Biochemist: How does a small protein grip a surface that combines greasy helical patches with a strand edge whose backbone needs hydrogen-bond partners? That is the problem for a 69-residue minibinder against a MaoC-like domain-containing protein from Alphaproteobacteria.

The target: MNAEKLEPGSEFSLAPRPMTRERMRWYVDAQPTIAADDGRIHTQEPTIHDDDEYARKQGLPGIIADGMISTNWILGLLIDVYGPAVAGRCKLRTKYVAPIYEDQIVITRARVTGVEPSGDGKACRLDVWCEDDAGTKLTTGEATVFV

The starting binder: MKAAKLDLSNMGLKKGVSVVESVDEKGNPILYLMFLRGNKVVLIPVSADADIKKVIKRVEKAVENYFRS

Backbone model:
Amino acid sequence: MNAEKLEPGSEFSLAPRPMTRERMRWYVDAQPTIAADDGRIHTQEPTIHDDDEYARKQGLPGIIADGMISTNWILGLLIDVYGPAVAGRCKLRTKYVAPIYEDQIVITRARVTGVEPSGDGKACRLDVWCEDDAGTKLTTGEATVFV
Amino acid sequence: MKAAKLDLSNMGLKKGVSVVESVDEKGNPILYLMFLRGNKVVLIPVSADADIKKVIKRVEKAVENYFRS
């Protein structure tokens, strides 16, 4: 099993997961702002992630997910596959290529593209992404995990 | 924000929370708090001038709830 996790072409995924409003709101509400030096979150400057009216003015149906949620899901997949030490032994780069809407079903995936020696271990390169249930990319990226 | 770039290869893990240094789209410094509990992880951006200990204490309960969702 460990050898398969390092074979080019191996694929991994999380179970399909809805991007709920509760999750979108929670992620924004957890972020400190520059005005939160007293420990409170301030919402004086609206964004497309926290203010439905502001998002609608930008042509959106309402708030959309902060893309970092999808990056967090990708990192979580890598940790599920390679173990929690990955959180201190990886590089990850993502790009948000489409909005993720409220209640959209998101599938997080990764595919090994190459493996090479790195120090006393190996560097495992992966393509990583999030897609909707039709296979449309929402977030794309690449990772290197050092095992 | 339209992208993320994370280099976690030089981190020390402390109490299941770490600070990750990165850059935003314009190349300006940005920080993330990385919370790790078993196999679950979340990175939350924080301002460069935030009081990190105060932020951690404020959000840690909410982070535990996030891990359950």

Structural biologist: Every structure and outcome here is a computational prediction, with no assay behind it. The binder's first strand pairs with the target's edge, its fourth strand lies against target helices, and its helix reaches target Trp26 and Pro32. Each candidate makes substitutions in the baseline, the best binder so far.

Biochemist: Would serine 9 to leucine, valine 42 to tyrosine and serine 69 to tryptophan disrupt binding?

Structural biologist: Yes, predicted binding weakens. Binder Val42 sits against target Tyr27 and Asn72, where tyrosine may not fit, but no reliable pose emerges to confirm that.

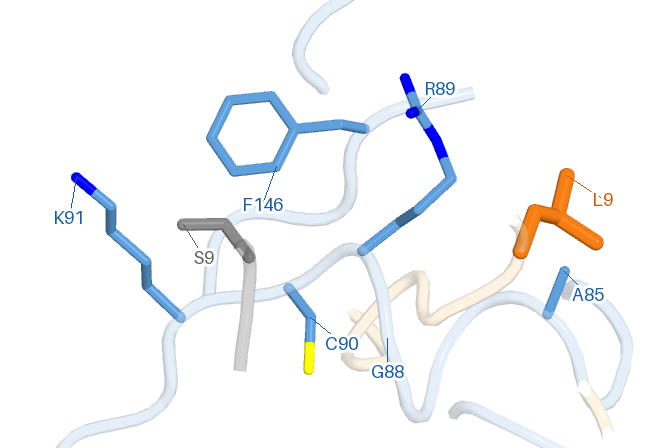
Serine 9 to leucine is overlaid on the earlier pose near target Cys90 and Lys91, with the old side chain gray, the new orange and the target blue. Dashes in these pictures mark polar contacts in a single prediction; the text follows the consensus of the predictions, so the two can differ.

Biochemist: Is leucine 8 to isoleucine with methionine 34 to serine a gain, a loss or neutral?

Structural biologist: A predicted loss, with uncertain placement. Both original side chains touch target Ala87, so reshaping one and shortening the other may loosen that patch.

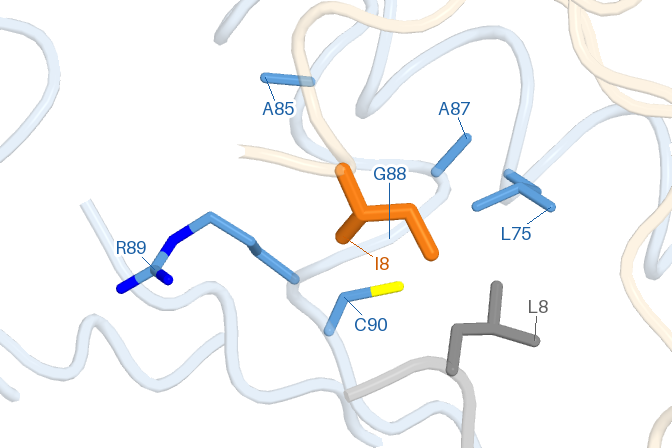
Leucine 8 to isoleucine is overlaid on the earlier pose near target Leu75 and Ala87.

Biochemist: Suppose I claim that leucine 8 to glutamine, tyrosine 32 to alanine and asparagine 39 to serine improve binding.

Structural biologist: I disagree; predicted binding is worse. The originals meet target Leu75, Met68 and Ile79, respectively. Smaller or more polar replacements may cover these greasy residues poorly, though the pose is unresolved.

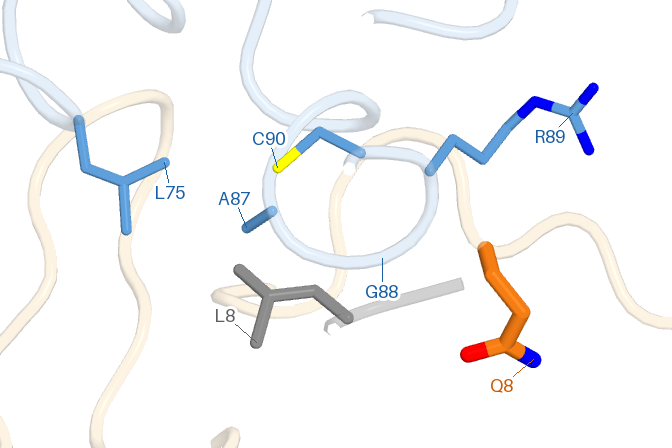
Leucine 8 to glutamine is overlaid on the earlier pose near target Leu75 and Cys90.

Biochemist: Is binding increased, decreased or unchanged by leucine 36 to lysine, aspartate 49 to threonine and serine 69 to aspartate?

Structural biologist: Sharply decreased, in the prediction. Binder Leu36 grazes target Ile79, Pro84 and Ala87, an unpromising home for a charge. Without a dependable pose, that remains a guess.

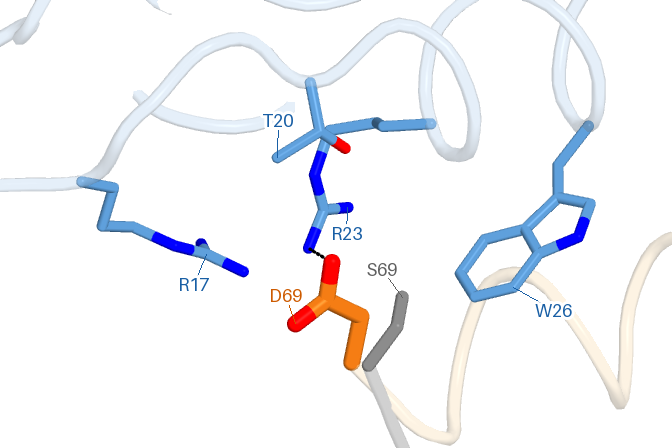
Serine 69 to aspartate appears with target Arg23 and Trp26.

Biochemist: Would lysine 2 to serine, alanine 62 to serine and asparagine 65 to lysine disrupt binding?

Structural biologist: No, predicted binding improves greatly, and this becomes the baseline. On the binder's helix, Ser62 hydrogen-bonds to target Trp26, which alanine only rests against, while Lys65 just brushes target Glu22. Binder Ser2 keeps the backbone bond to target Tyr96. Binder Val42 and Ile44 also gain contact with target Trp26, and binder Ala4 with target Thr71. The hydroxyl may help seat the helix, but the substitutions share the credit.

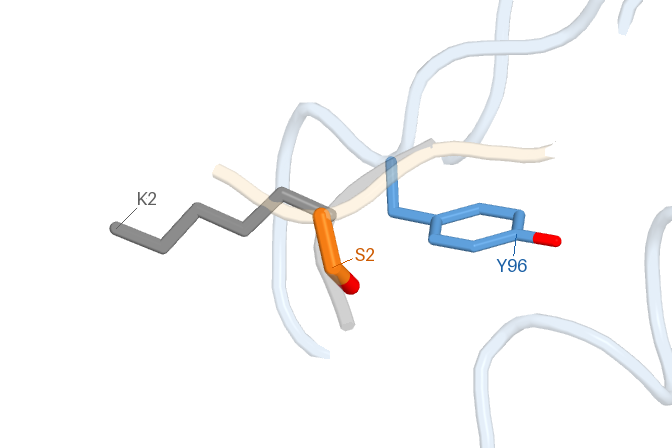
Lysine 2 to serine appears with target Tyr96.

Biochemist: Gain, loss or neutral for serine 9 to threonine, valine 42 to alanine and valine 55 to alanine?

Structural biologist: A large predicted loss. Binder Thr9 adds contacts, but the alanines give up the valines' packing against target Trp26, Tyr27 and Pro32, which probably matters more.

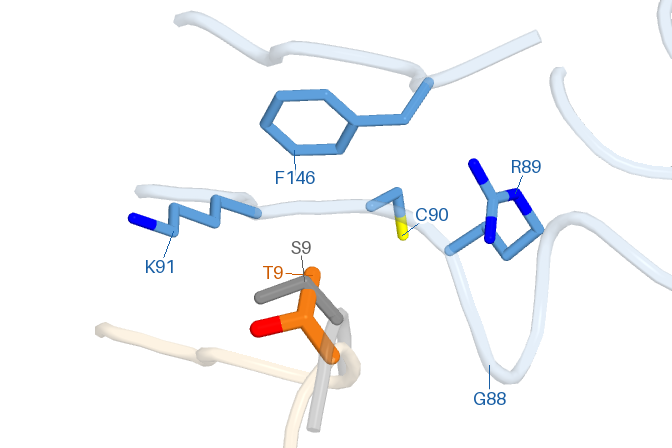
Serine 9 to threonine appears with target Arg89, Lys91 and Phe146.

Biochemist: Alanine 4 to valine, methionine 11 to phenylalanine and valine 42 to leucine make a better binder. Agree or disagree?

Structural biologist: Disagree; it is modelled as far worse. The binder shifts, its residue 4 loses the backbone bond to target Thr94, and its Leu42 leaves target Trp26 and Tyr27.

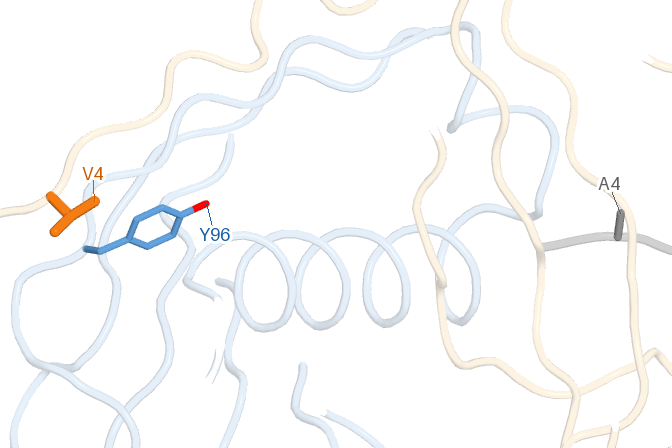
Alanine 4 to valine appears near target Tyr96, with the old binder overlaid on the new pose.

Biochemist: How would you classify alanine 4 to valine, leucine 13 to phenylalanine and valine 55 to alanine?

Structural biologist: Predicted binding decreases. In an altered pose, binder Val4 keeps the bond to target Thr94, but binder Ala55 loses target Pro32, and the phenylalanine finds no steady partner.

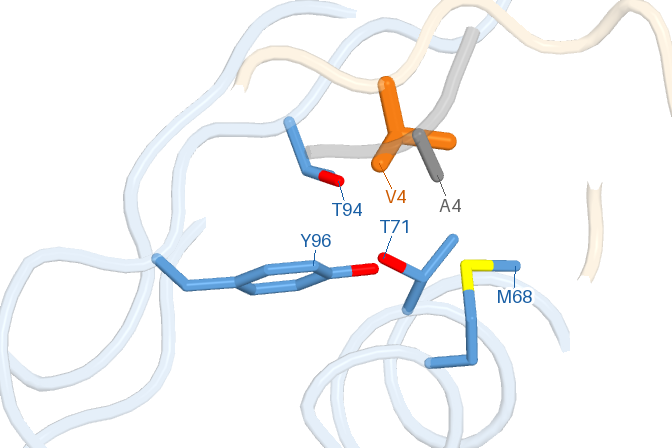
Alanine 4 to valine appears with target Thr71, Thr94 and Tyr96.

Biochemist: Would aspartate 7 to histidine, leucine 13 to phenylalanine and proline 45 to lysine disrupt binding?

Structural biologist: Yes, severely, by prediction. The binder repositions, with its His7 bonding to the backbone of target Leu92. Lysine fails to replace the proline's packing against target Tyr27 and Gln31.

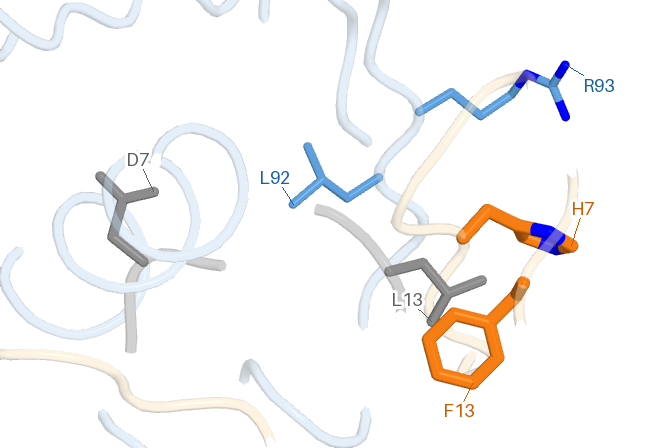
Aspartate 7 to histidine and leucine 13 to phenylalanine appear with target Leu92 and Arg93, the old binder overlaid on the new pose.

Biochemist: What label fits alanine 4 to tyrosine with arginine 58 to valine?

Structural biologist: A large computed loss. Binder Arg58 forms a salt bridge with target Asp37 and bonds to the backbone of target Asp29 and Ala30. Valine's side chain can do neither. The pose changes, and binder Tyr4 leaves the strand edge.

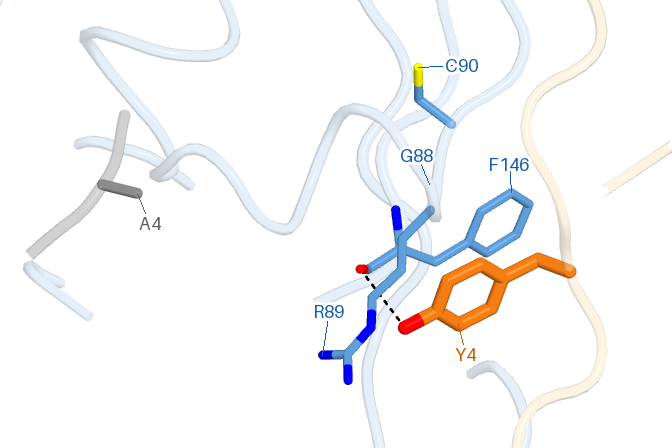
Alanine 4 to tyrosine appears with target Arg89 and Phe146, the old binder overlaid on the new pose.

Biochemist: Would you agree that alanine 4 to valine with proline 45 to glutamate binds better?

Structural biologist: No, it is predicted to be much worse. In a changed pose, binder Val4 only grazes target Tyr96 and the glutamate has no lasting contact, suggesting that both strands lose their footing.

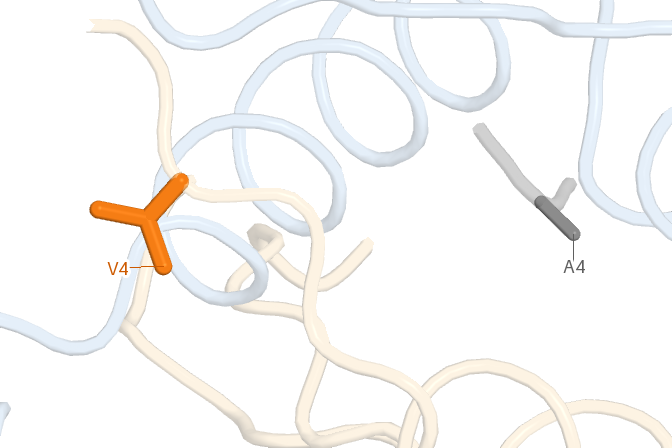
Alanine 4 to valine appears with the old binder overlaid on the new pose and no target residue close enough to draw.

Biochemist: Increased, decreased or unchanged for serine 2 to tryptophan, serine 9 to threonine and leucine 13 to tryptophan?

Structural biologist: Expected binding is greatly decreased. Binder residue 2 trades its backbone bond with target Tyr96 for packing, the pose moves, and neither other replacement engages. Extra aromatic surface apparently does not compensate.

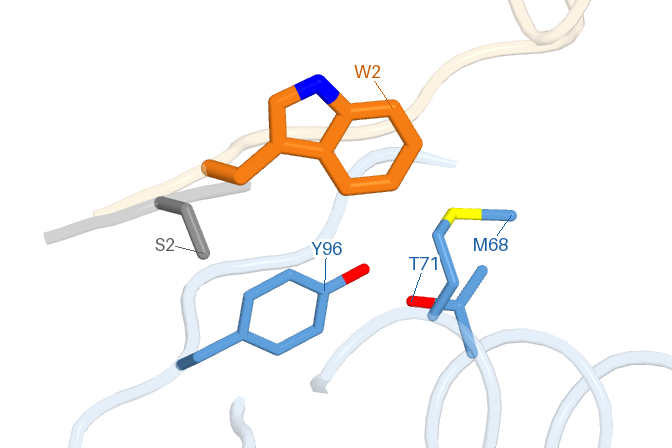
Serine 2 to tryptophan appears with target Met68, Thr71 and Tyr96.

Biochemist: Would leucine 8 to threonine with isoleucine 44 to phenylalanine disrupt binding?

Structural biologist: No, predicted binding improves, and both carry forward. Binder Thr8 gives up target Leu75 but hydrogen-bonds to the backbone of target Ala87, Arg89 and Cys90, a setting that suits a short hydroxyl side chain. Nearby, binder Gly12 gains a backbone bond to target Gly88. Binder Phe44 keeps the isoleucine's contacts and extends to target Tyr27 and Pro32, plausibly because a ring covers more surface. Either substitution, or both, could explain the gain.

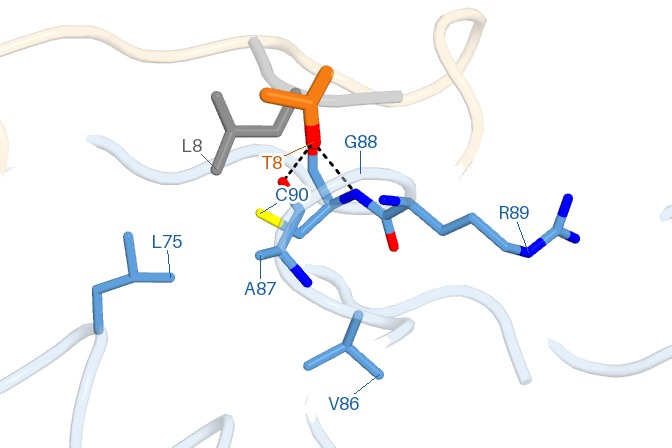
Leucine 8 to threonine appears with target Ala87, Arg89 and Cys90.

Biochemist: Gain, loss or neutral for threonine 8 to leucine with valine 42 to alanine?

Structural biologist: A large predicted loss, with no trustworthy pose. This removes the loop's hydroxyl and trims the side chain touching target Trp26, possibly weakening both patches.

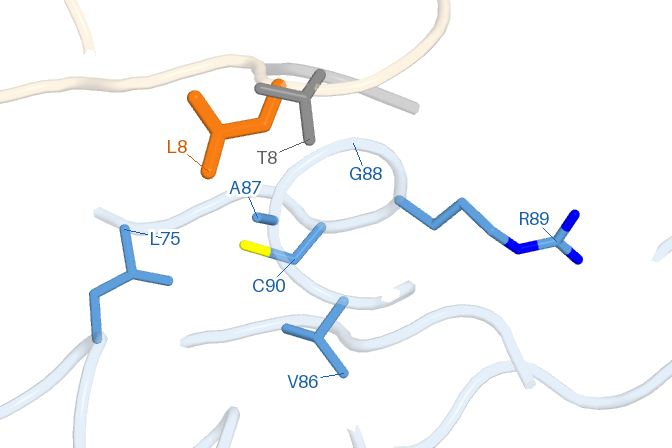
Threonine 8 to leucine appears with target Leu75, Ala87 and Cys90.

Biochemist: My claim is that alanine 4 to glutamine, leucine 13 to methionine and tyrosine 66 to leucine beat the baseline.

Structural biologist: I disagree; modelled binding is far worse. The binder moves, its Gln4 loses the pairing with target Thr94, and its residues 13 and 66 release target Ala85 and Trp26, respectively.

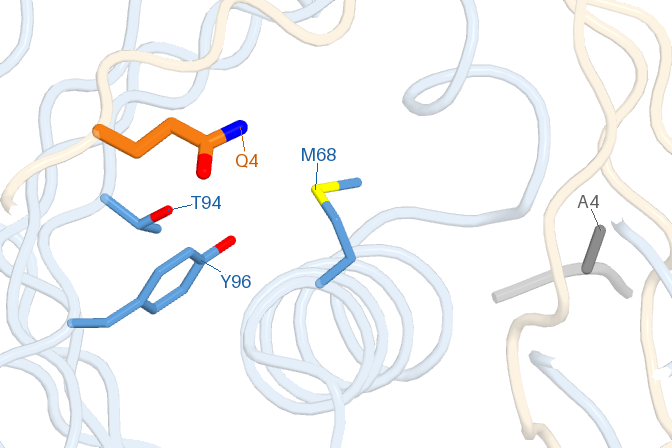
Alanine 4 to glutamine appears with target Thr94 and Tyr96, the old binder overlaid on the new pose.

Biochemist: Classify alanine 4 to valine, threonine 8 to leucine and serine 9 to threonine.

Structural biologist: Predicted binding drops steeply. Binder Leu8 regains target Leu75 in a different pose but forfeits threonine's hydrogen bonds. Binder residues 4 and 9 keep their backbone bonds, which seem insufficient.

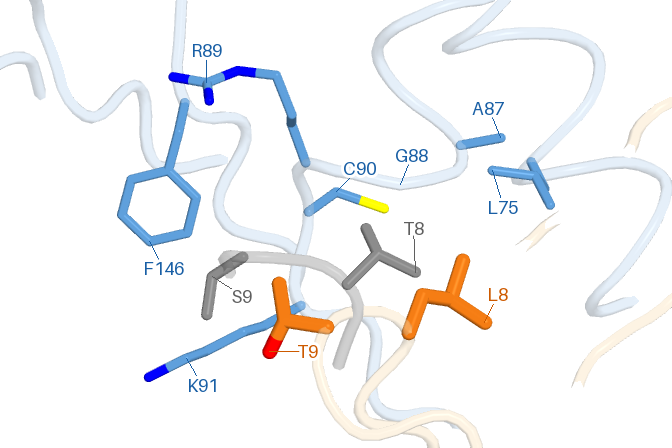
Threonine 8 to leucine and serine 9 to threonine appear with target Leu75, Arg89 and Cys90.

Biochemist: Would alanine 4 to valine, leucine 43 to proline and phenylalanine 44 to valine disrupt binding?

Structural biologist: Yes, the predicted disruption is severe. The backbone of binder Leu43 bonds to target Tyr27 and Asn72, and proline, lacking an amide hydrogen, may upset that arrangement. Binder residues 43 and 44 both disengage as the pose changes.

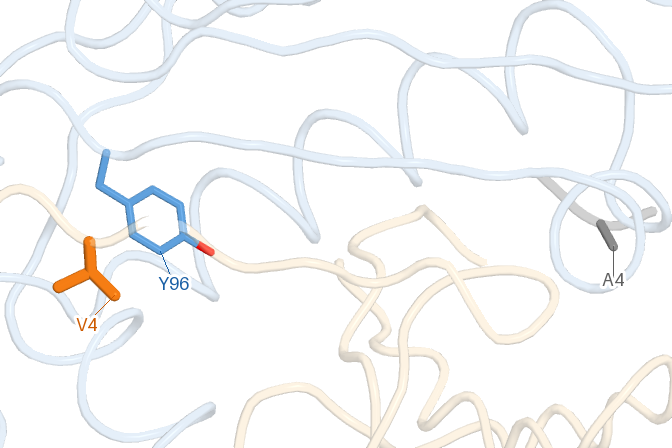
Alanine 4 to valine appears near target Tyr96, with the old binder overlaid on the new pose.

Biochemist: How would you label alanine 4 to isoleucine, serine 9 to arginine and valine 41 to lysine?

Structural biologist: A large computed loss. Binder residues 4 and 9 leave the strand edge in a rearranged complex. Binder Lys41 bonds to the backbone of target Ala87, abandoning valine's hydrophobic contact with target Leu75 and Ile79.

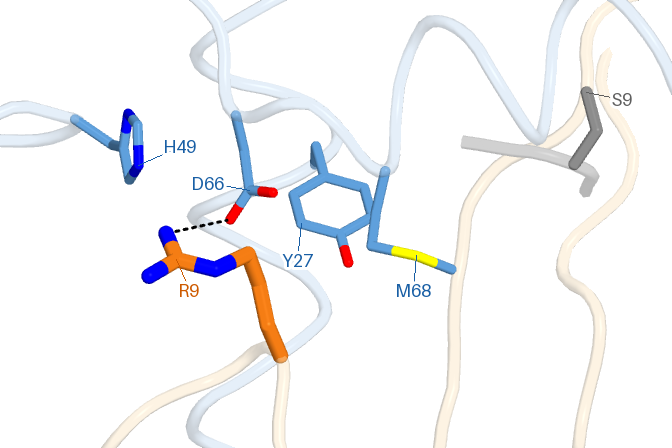
Serine 9 to arginine appears with target Tyr27, Asp66 and Met68, the old binder overlaid on the new pose.

Biochemist: Methionine 1 to glutamine, glutamate 21 to lysine and valine 59 to serine make a better binder. Agree or disagree?

Structural biologist: Agree, it is predicted to bind better and becomes the baseline. Binder residue 59 exchanges packing against target Pro32 for a hydrogen bond to the backbone of target Ala30. Binder Ser62 now rests against that alanine but loses its bond to target Trp26, which binder Phe44 also leaves. Binder Gln1 only skims target Tyr96, and binder Lys21 has no steady contact. The new serine is the likeliest contributor, though its effect is not isolated.

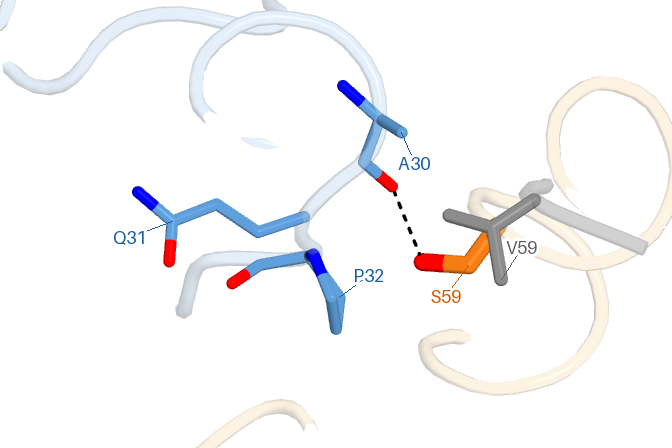
Valine 59 to serine appears with target Ala30, Gln31 and Pro32.

Biochemist: Which design is best overall?

Structural biologist: That last candidate, predicted to bind far better than the start, with a confidently modelled interface: QSAAKLDTSNMGLKKGVSVVKSVDEKGNPILYLMFLRGNKVVLFPVSADADIKKVIKRSEKSVEKYFRS

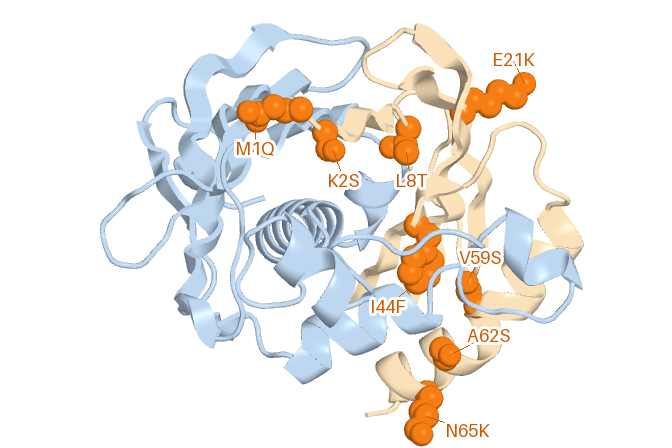
The final complex shows the target pale blue and the binder pale orange, with side chains that differ from the start as orange spheres.

Biochemist: So what does this target want from a binder?

Structural biologist: The predictions favor backbone pairing from binder residues 2, 4 and 6 to target Tyr96, Thr94 and Leu92, with a small alanine at 4. Every larger replacement there accompanies a changed pose and a loss, though always alongside other substitutions.

They also favor a hydrophobic fourth strand: binder Val41 against target Leu75 and Ile79, Val42 against target Trp26, Leu43 against target Met68, and an aromatic Phe44 reaching target Tyr27 and Pro32. Short hydroxyl side chains, as in binder Thr8 and Ser59, seem to suit exposed target backbone.

Candidates fare worse in the predictions when they include charges at binder positions 36, 41 or 45, proline at 43, a resized Val42, a trimmed Val55 or the removal of Arg58.